How changes to a small three-dimensional surface play out: a minibinder against a DUF1878 family protein

Our target is a DUF1878 family protein from Halobacillus, and the sequence shown may be one domain of it.
Target sequence: MEREDSYKDLHFQVHLLLNVKEMKHYPFTQMVIKHGLTEAEYLETIRLFEELEHTYEQDQEDGLIDHSPLLIHFAGMLCYKMPVEATIMAMYEENIHPSLTDRLLKLIRI
Starting binder, 93 residues: MSLKEIVKNLDEEEIELLVEDVKEVLLEIIKERGNEELEELFEKYAKKAKNPFQFIEGFIAAYKAKYGDIEEEVLEKLKKNYKNSPFFAKAIR

A model of the two together, with the target as the first chain:
């Protein structure tokens, strides 16, 4: 009983924070909260972007210009709760891996 | 009509059936064109995919960026081979 009431209060408090105007600058964080990602799912998503960022950096160092495999990898491994294009846009707007996310957006929007 | 529009009218089980049919069609097209790299990437991530339908959408987008739009060809092959399936019957209604 105490635990259930605590979760209701916390849920309300989180939604109050989501409506503060400063949160418009954190669309990826808002998406994580609204889609109900667990901590494990969140960390998995962050690790996925870190892995892709390292691959992207290596590809650029090697002179590779075809980045389609990055989008395929991202689409395959992204948490099932997260829409692919919306997630990339949210990360770009929050300035998370902006070079990578800019490239992925250009690929998906052709 | 797009894959996204078809999916709107499908339940979870029907989406799973559609996804398996789309995987077969995509693999057929890739093999006909002799693209070993895309075949390897498709097989690697298609079975790992956390959201199989979103994977298919992302793969088609990646394919389009490199080789052009494939979605119409996928839809035509689906209609030809699967026109009596529940997902097309639902989408038409």
The structures are computed, and every effect on binding comes from a structure prediction model's scoring of the interface, not from a measurement.

Trial one puts leucine in place of Phe55, in the binder's helix 4. As for this mutation, the binder ends up binding much worse, the model predicts, so the starting design remains the best so far. Phe55 packs against Ile72, Ala75 and Gly76 of the target; leucine keeps only Gly76. Leucine is smaller and not aromatic, which probably leaves this patch poorly covered.

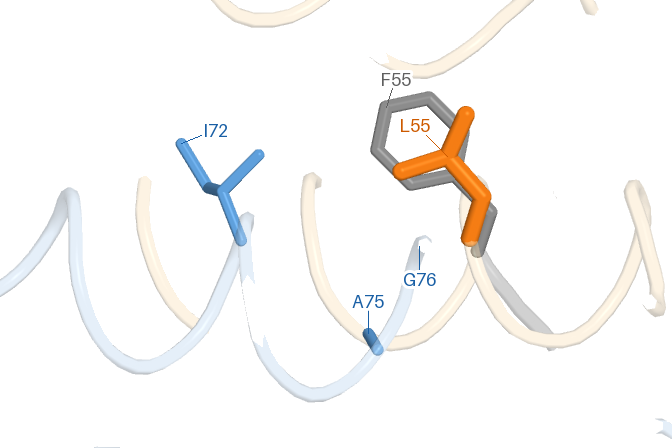
Leucine in place of Phe55, old side chain gray and new one orange, with target residues Ile72, Ala75 and Gly76 in blue. These views use one predicted model apiece and draw its polar contacts as dashes; the description keeps to bonds found in a majority of the models.

Trial two makes two mutations in helix 4: glycine in place of Ala62 and serine in place of Lys66. Modeling suggests that, upon this pair, the binder loses affinity for the target, and the starting design stays in front. The backbone at 62 still hydrogen-bonds to the target's Ser68, but the packing on Ser68, Leu71 and Ile72 is gone. Serine hydrogen-bonds to the target's Asp66 and Ser68, yet being uncharged it cannot replace the lysine's salt bridge with Asp66. We can't divide the blame between the two.

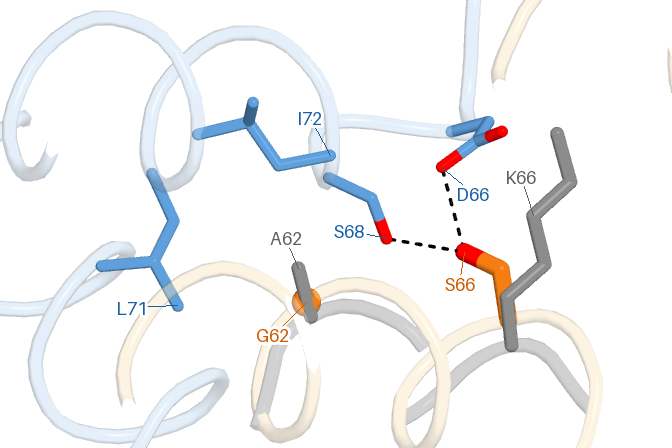
Glycine in place of Ala62 and serine in place of Lys66, near target residues Asp66, Ser68, Leu71 and Ile72.

Trial three turns to helix 3, with alanine in place of Leu41 and threonine in place of Tyr45. This double variant is predicted to bind much less strongly, and we keep the starting design. Leu41 packs on the target's Pro69 and Ile72. Tyr45 packs on Ile72, His73 and Met77 and hydrogen-bonds to His73. With both side chains cut down, the model no longer places the binder reliably, perhaps because so much nonpolar surface is lost at once.

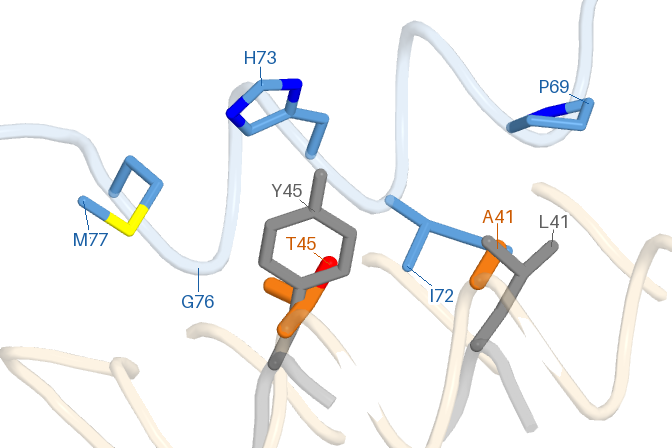
Alanine in place of Leu41 and threonine in place of Tyr45, with target residues Pro69, Ile72, His73, Gly76 and Met77.

Trial four stays on helix 3: arginine in place of Glu37 and histidine in place of Tyr45. As for this pair, the binder ends up binding much worse by prediction, and the best design so far is unchanged. Glu37 has only a marginal contact with the target's Pro69, while Tyr45 holds the larger set we just met. Histidine is smaller and more polar than tyrosine, which may suit that patch less well, but the pair was tested together and no trustworthy interface remains to inspect.

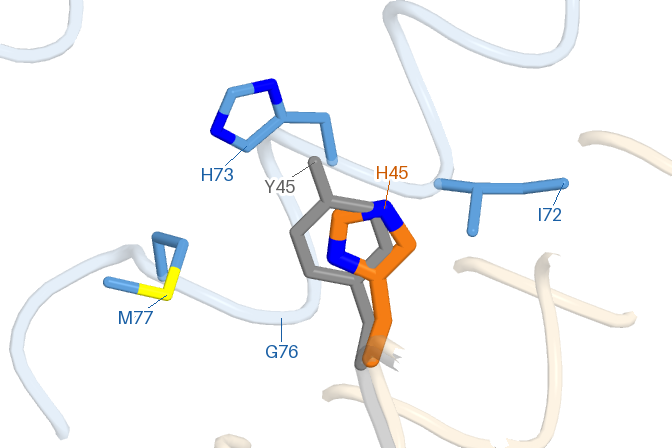
Histidine in place of Tyr45, with target residues Ile72, His73, Gly76 and Met77.

Trial five is a single mutation in helix 4, valine in place of Ala65. Modeling suggests that, upon this change, the binder loses affinity for the target, so the starting design is kept. Valine still packs on the target's Leu107 and Ile110, just as alanine does. What disappears is a neighbor's contact, the hydrogen bond from the backbone of Ala62 to the target's Ser68. Valine's extra bulk may fit less comfortably here.

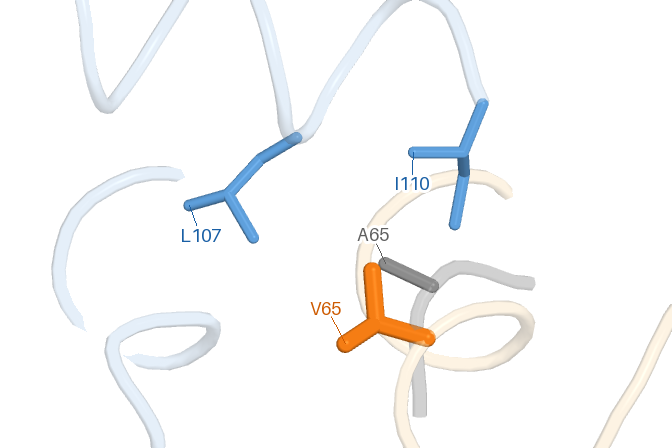
Valine in place of Ala65, with target residues Leu107 and Ile110.

Trial six combines leucine in place of Lys50, in the loop before helix 4, with leucine in place of Phe59, in helix 4. This variant is predicted to bind much less strongly, and the starting design holds its place. Lys50 forms a salt bridge with the target's Glu44, packs on Met77, Leu78 and Tyr80, and shares a backbone-to-backbone hydrogen bond with Gly76. Phe59 packs on Ile72. Leucine carries no charge, so it cannot pair with Glu44, a likely part of the loss. The model finds no dependable arrangement for the pair.

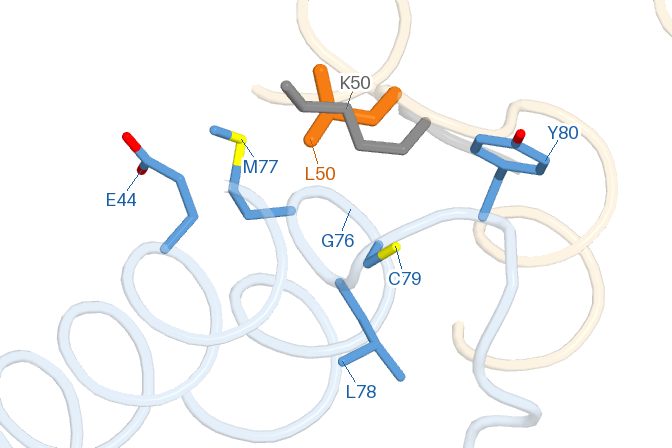
Leucine in place of Lys50, with target residues Glu44, Gly76, Met77, Leu78, Cys79 and Tyr80.

Trial seven places leucine in place of Gln54, in helix 4. As for this mutation, the binder ends up binding much worse, again as a prediction, and we return to the starting design. The Gln54 side chain hydrogen-bonds to the target's backbone at Met82 and Val84, and packs on Pro83 and Val84. Leucine's nonpolar side chain cannot make those hydrogen bonds, which probably matters, since the predicted interface is no longer reliable.

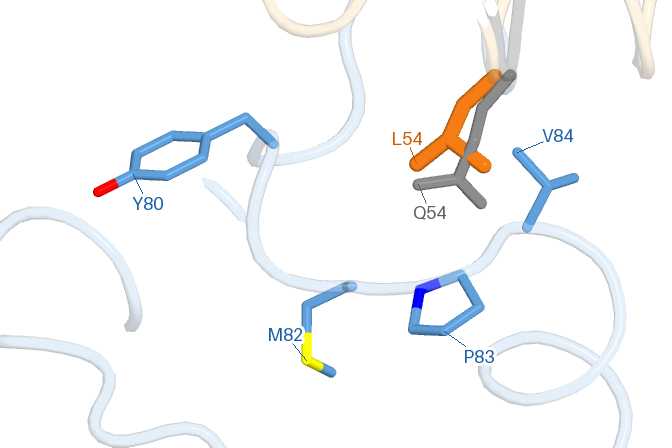
Leucine in place of Gln54, with target residues Tyr80, Met82, Pro83 and Val84.

Trial eight goes back to helix 3 with aspartate in place of Tyr45, this time alone. Modeling suggests that, upon this mutation, the binder loses a great deal of affinity for the target, and the starting design carries on. A small, charged side chain now faces Ile72 and Met77 of the target, where an aromatic ring used to pack. That is likely a poor match, and the complex is not predicted with any confidence.

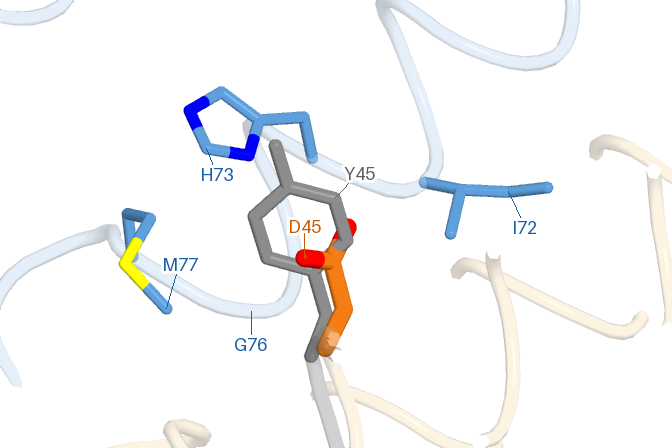
Aspartate in place of Tyr45, with target residues Ile72, His73, Gly76 and Met77.

Trial nine revisits helix 4, with tyrosine in place of Phe55. The variant is predicted to bind less strongly, so the starting design is still the best so far. The ring keeps its packing on the target's Ile72, Ala75 and Gly76. Elsewhere, Lys50 loses its packing on Met77 and Leu78, and the Ala62 backbone loses its hydrogen bond to Ser68. The added hydroxyl makes the side chain larger and more polar, which may disturb the fit.

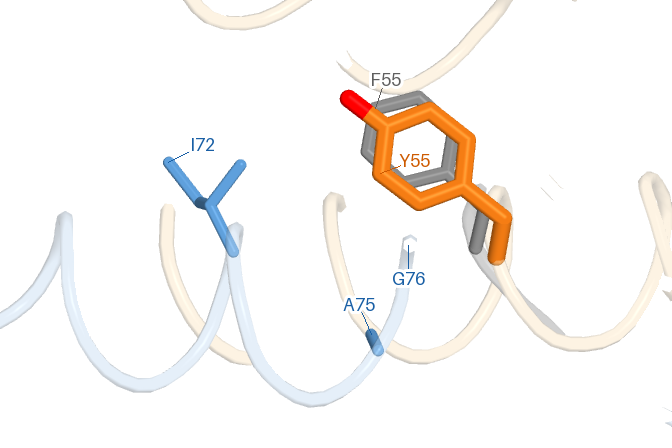
Tyrosine in place of Phe55, with target residues Ile72, Ala75 and Gly76.

Trial ten puts lysine in place of Leu38, in helix 3. As for this mutation, the binder ends up binding better, the model predicts, and it becomes the best design so far. Leu38 has little more than a marginal contact with the target's Ile72. Lysine packs on Ile72, hydrogen-bonds to Ser68 and forms a salt bridge with Asp66. Opposite charges probably help here. The Ala62 backbone hydrogen bond to Ser68 is lost, so losing that bond need not spoil a design.

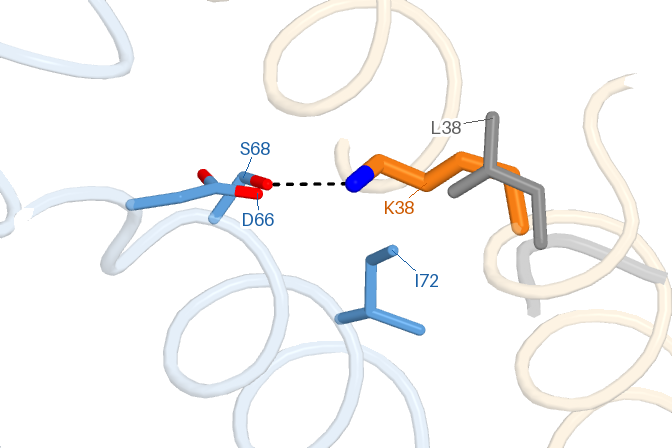
Lysine in place of Leu38, with target residues Asp66, Ser68 and Ile72.

Trial eleven, built on that design, has isoleucine in place of Val22, in helix 2, and glutamate in place of Asn51, in the loop. Modeling suggests that, upon this pair, the binder loses much of its affinity for the target, and the lysine 38 design is retained. Position 22 has no steady target contact before or after. Asn51 packs on the target's Tyr80 and hydrogen-bonds to its backbone; glutamate keeps only the packing. The lost hydrogen bond may contribute, though the mutations aren't separated.

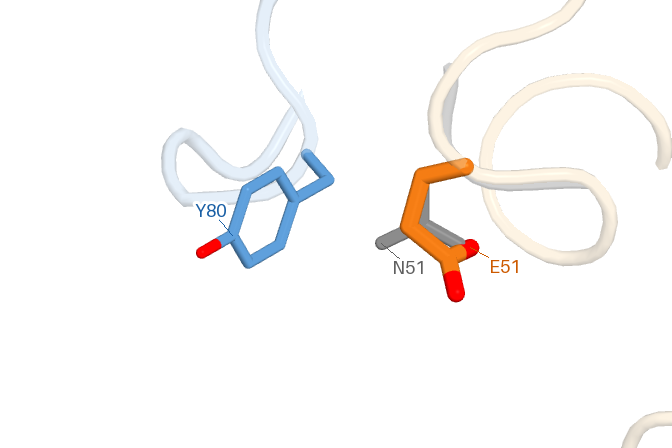
Glutamate in place of Asn51, with target residue Tyr80.

Trial twelve pairs leucine in place of Lys23, in helix 2, with glutamate in place of Gln54, in helix 4. This variant is predicted to bind more strongly, and it becomes the best design so far. Position 23 has no steady contact with the target either way. At 54, glutamine packs on the target's Pro83 and Val84 in the preceding design; glutamate packs on Pro83 and hydrogen-bonds to the backbone of Val84. That bond may help, but the gain belongs to the pair.

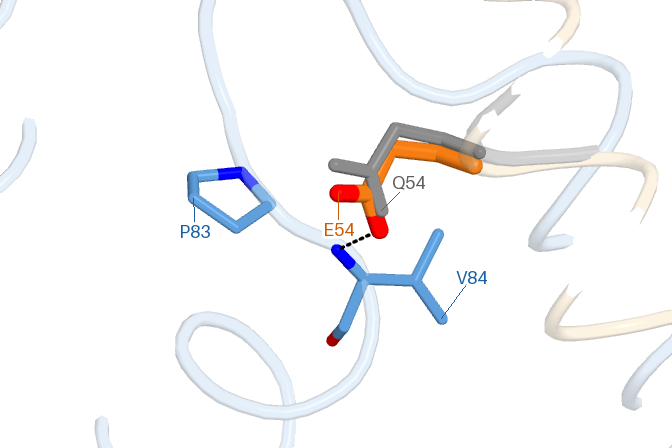
Glutamate in place of Gln54, with target residues Pro83 and Val84.

Trial thirteen changes helix 3 twice: lysine in place of Leu41 and phenylalanine in place of Tyr45. As for this pair, the binder ends up binding much worse by prediction, so the glutamate 54 design stays. Both new side chains keep the old packing, lysine on the target's Pro69 and Ile72, phenylalanine on Ile72, His73 and Met77. Phenylalanine has no hydroxyl, and the hydrogen bond to His73 is gone. That loss, or a charge placed on a nonpolar patch, could be responsible.

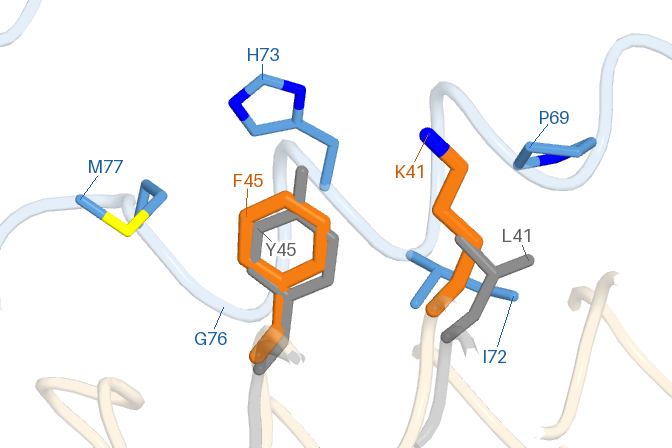
Lysine in place of Leu41 and phenylalanine in place of Tyr45, with target residues Pro69, Ile72, His73, Gly76 and Met77.

Trial fourteen alters helix 4 with glycine in place of Glu54 and histidine in place of Lys64. Modeling suggests that, upon these mutations, the binder loses affinity for the target, and the best design so far is unchanged. Glycine has no side chain to pack on Pro83 or bond to the Val84 backbone. Histidine gives up the lysine's hydrogen bond to the backbone of Ile110 and most of its packing there. Lys50 also loses its backbone bond to Gly76 and its packing on Met77 and Leu78, while Ala49 gains packing on Gly76.

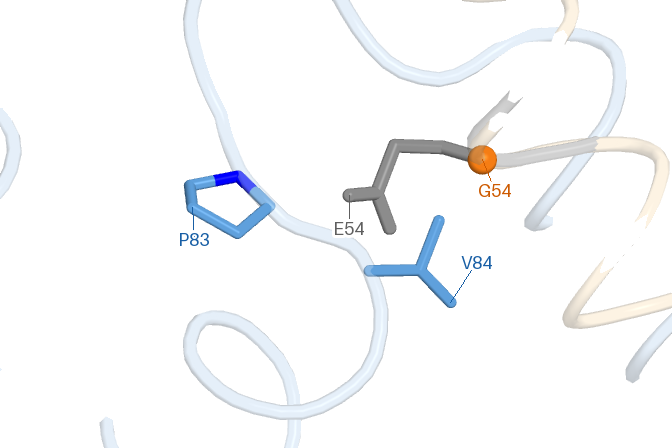
Glycine in place of Glu54, with target residues Pro83 and Val84.

Trial fifteen joins phenylalanine in place of Tyr45 to aspartate in place of Glu54. This variant is predicted to bind much less strongly, and we keep the design we had. Aspartate retains the negative charge but is shorter than glutamate, so it may not reach the Val84 backbone as well; phenylalanine again lacks the hydroxyl. With the predicted interface uncertain, we can't say which matters more.

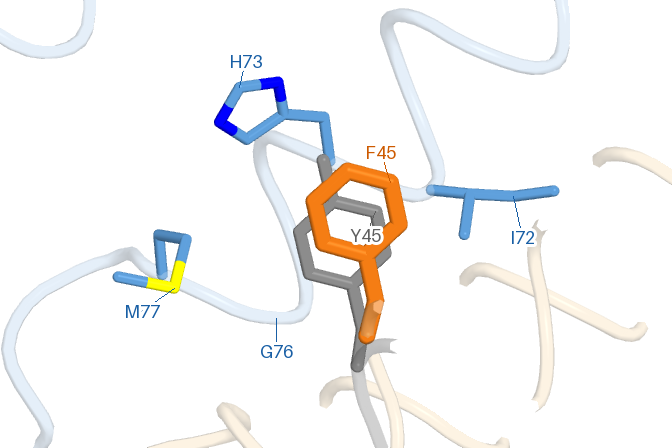
Phenylalanine in place of Tyr45, with target residues Ile72, His73, Gly76 and Met77.

Trial sixteen brings in tyrosine in place of Leu41, in helix 3, and leucine in place of Ala62, in helix 4. As for this pair, the binder ends up binding much worse, the model predicts, and the best design so far stands. Both new side chains are larger than the ones they replace. Leu41 sits against the target's Pro69 and Ile72, and Ala62 against Ser68, Leu71 and Ile72, so crowding is a plausible cause. No contacts can be read with confidence.

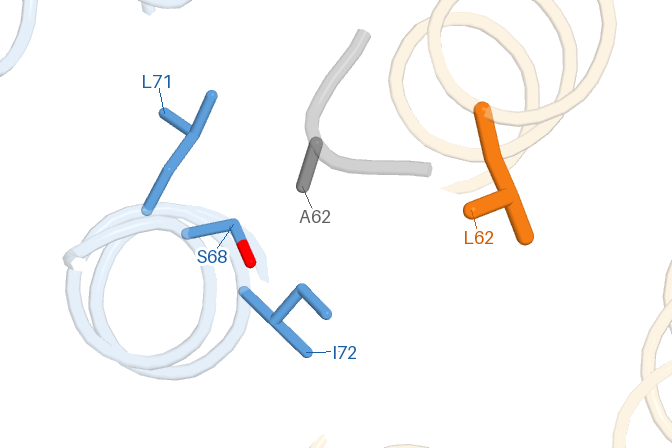
Leucine in place of Ala62, laid onto the earlier design's pose, with target residues Ser68, Leu71 and Ile72.

Trial seventeen tests glutamine in place of Glu54 with tyrosine in place of Phe59, both in helix 4. Modeling suggests that, upon this pair, the binder loses affinity for the target, and the glutamate 54 design is kept. Yet glutamine still packs on Pro83 and hydrogen-bonds to the Val84 backbone, even adding packing on Val84, and tyrosine still packs on Ile72. The contacts don't explain this result.

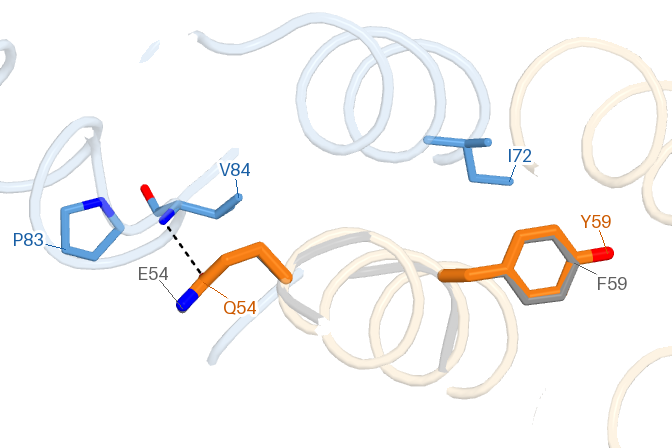
Glutamine in place of Glu54 and tyrosine in place of Phe59, with target residues Ile72, Pro83 and Val84.

Trial eighteen takes serine in place of Tyr45, in helix 3, and glycine in place of Ala49, in the loop. This variant is predicted to bind much less strongly, so the best design so far is again unchanged. Ala49 has only a slight contact with the target's Gly76. Serine is far smaller than tyrosine and has no ring to cover Ile72, His73 and Met77, a likely source of trouble, though the pair leaves no reliable interface to examine.

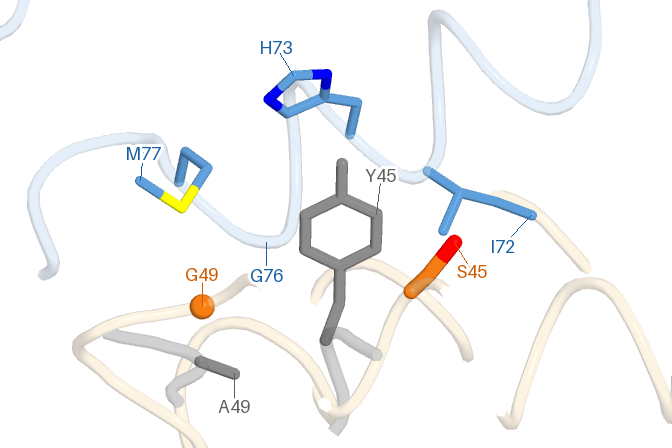
Serine in place of Tyr45 and glycine in place of Ala49, with target residues Ile72, His73, Gly76 and Met77.

That is the last trial, and the best design overall is the one from trial twelve. It carries lysine at 38, leucine at 23 and glutamate at 54, and is predicted to bind much more strongly than the starting design.
Final binder: MSLKEIVKNLDEEEIELLVEDVLEVLLEIIKERGNEEKEELFEKYAKKAKNPFEFIEGFIAAYKAKYGDIEEEVLEKLKKNYKNSPFFAKAIR

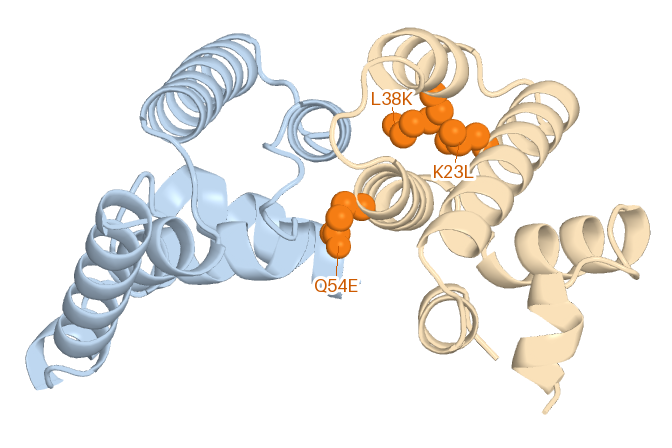
The whole final complex, target pale blue and binder pale orange, with the side chains that differ from the start as orange spheres.

So what does this target want from a binder? The predictions favor an aromatic, nonpolar center. Phe55 is the clearest case: leucine and tyrosine, each tested alone, are both predicted to be worse. Tyr45 should stay too. Aspartate alone is predicted to be much worse, and every other replacement there fails in company, including phenylalanine, which keeps the packing without the hydrogen bond to His73. Leu41 and Phe59 look best left alone, though neither was changed by itself.

Around that center, the predictions favor matched charge and polarity. Lysine at 38 facing the target's Asp66 is the one gain we can assign to a single mutation. Lys66 meets the same aspartate, and Lys50 meets Glu44; their replacements came in pairs, so their individual weight is unproven. Position 54 wants a side chain that can hydrogen-bond to the target's backbone near Val84. Glutamate has the best support, leucine alone is predicted to be much worse, and glycine and aspartate did poorly in pairs. Asn51 and Lys64 also bond to the target's backbone and are sensible to keep, with the same caution.

Small residues belong where helix 4 runs close to the target. Ala65 is predicted to suffer from valine alone, and Ala62 did poorly in pairs with both a smaller and a larger replacement. What to avoid, then, is charge or lost bulk at 45, nonpolar side chains at 54, and extra bulk at 65. And keeping a contact is no guarantee: several variants hold on to their packing and are still predicted to bind less well.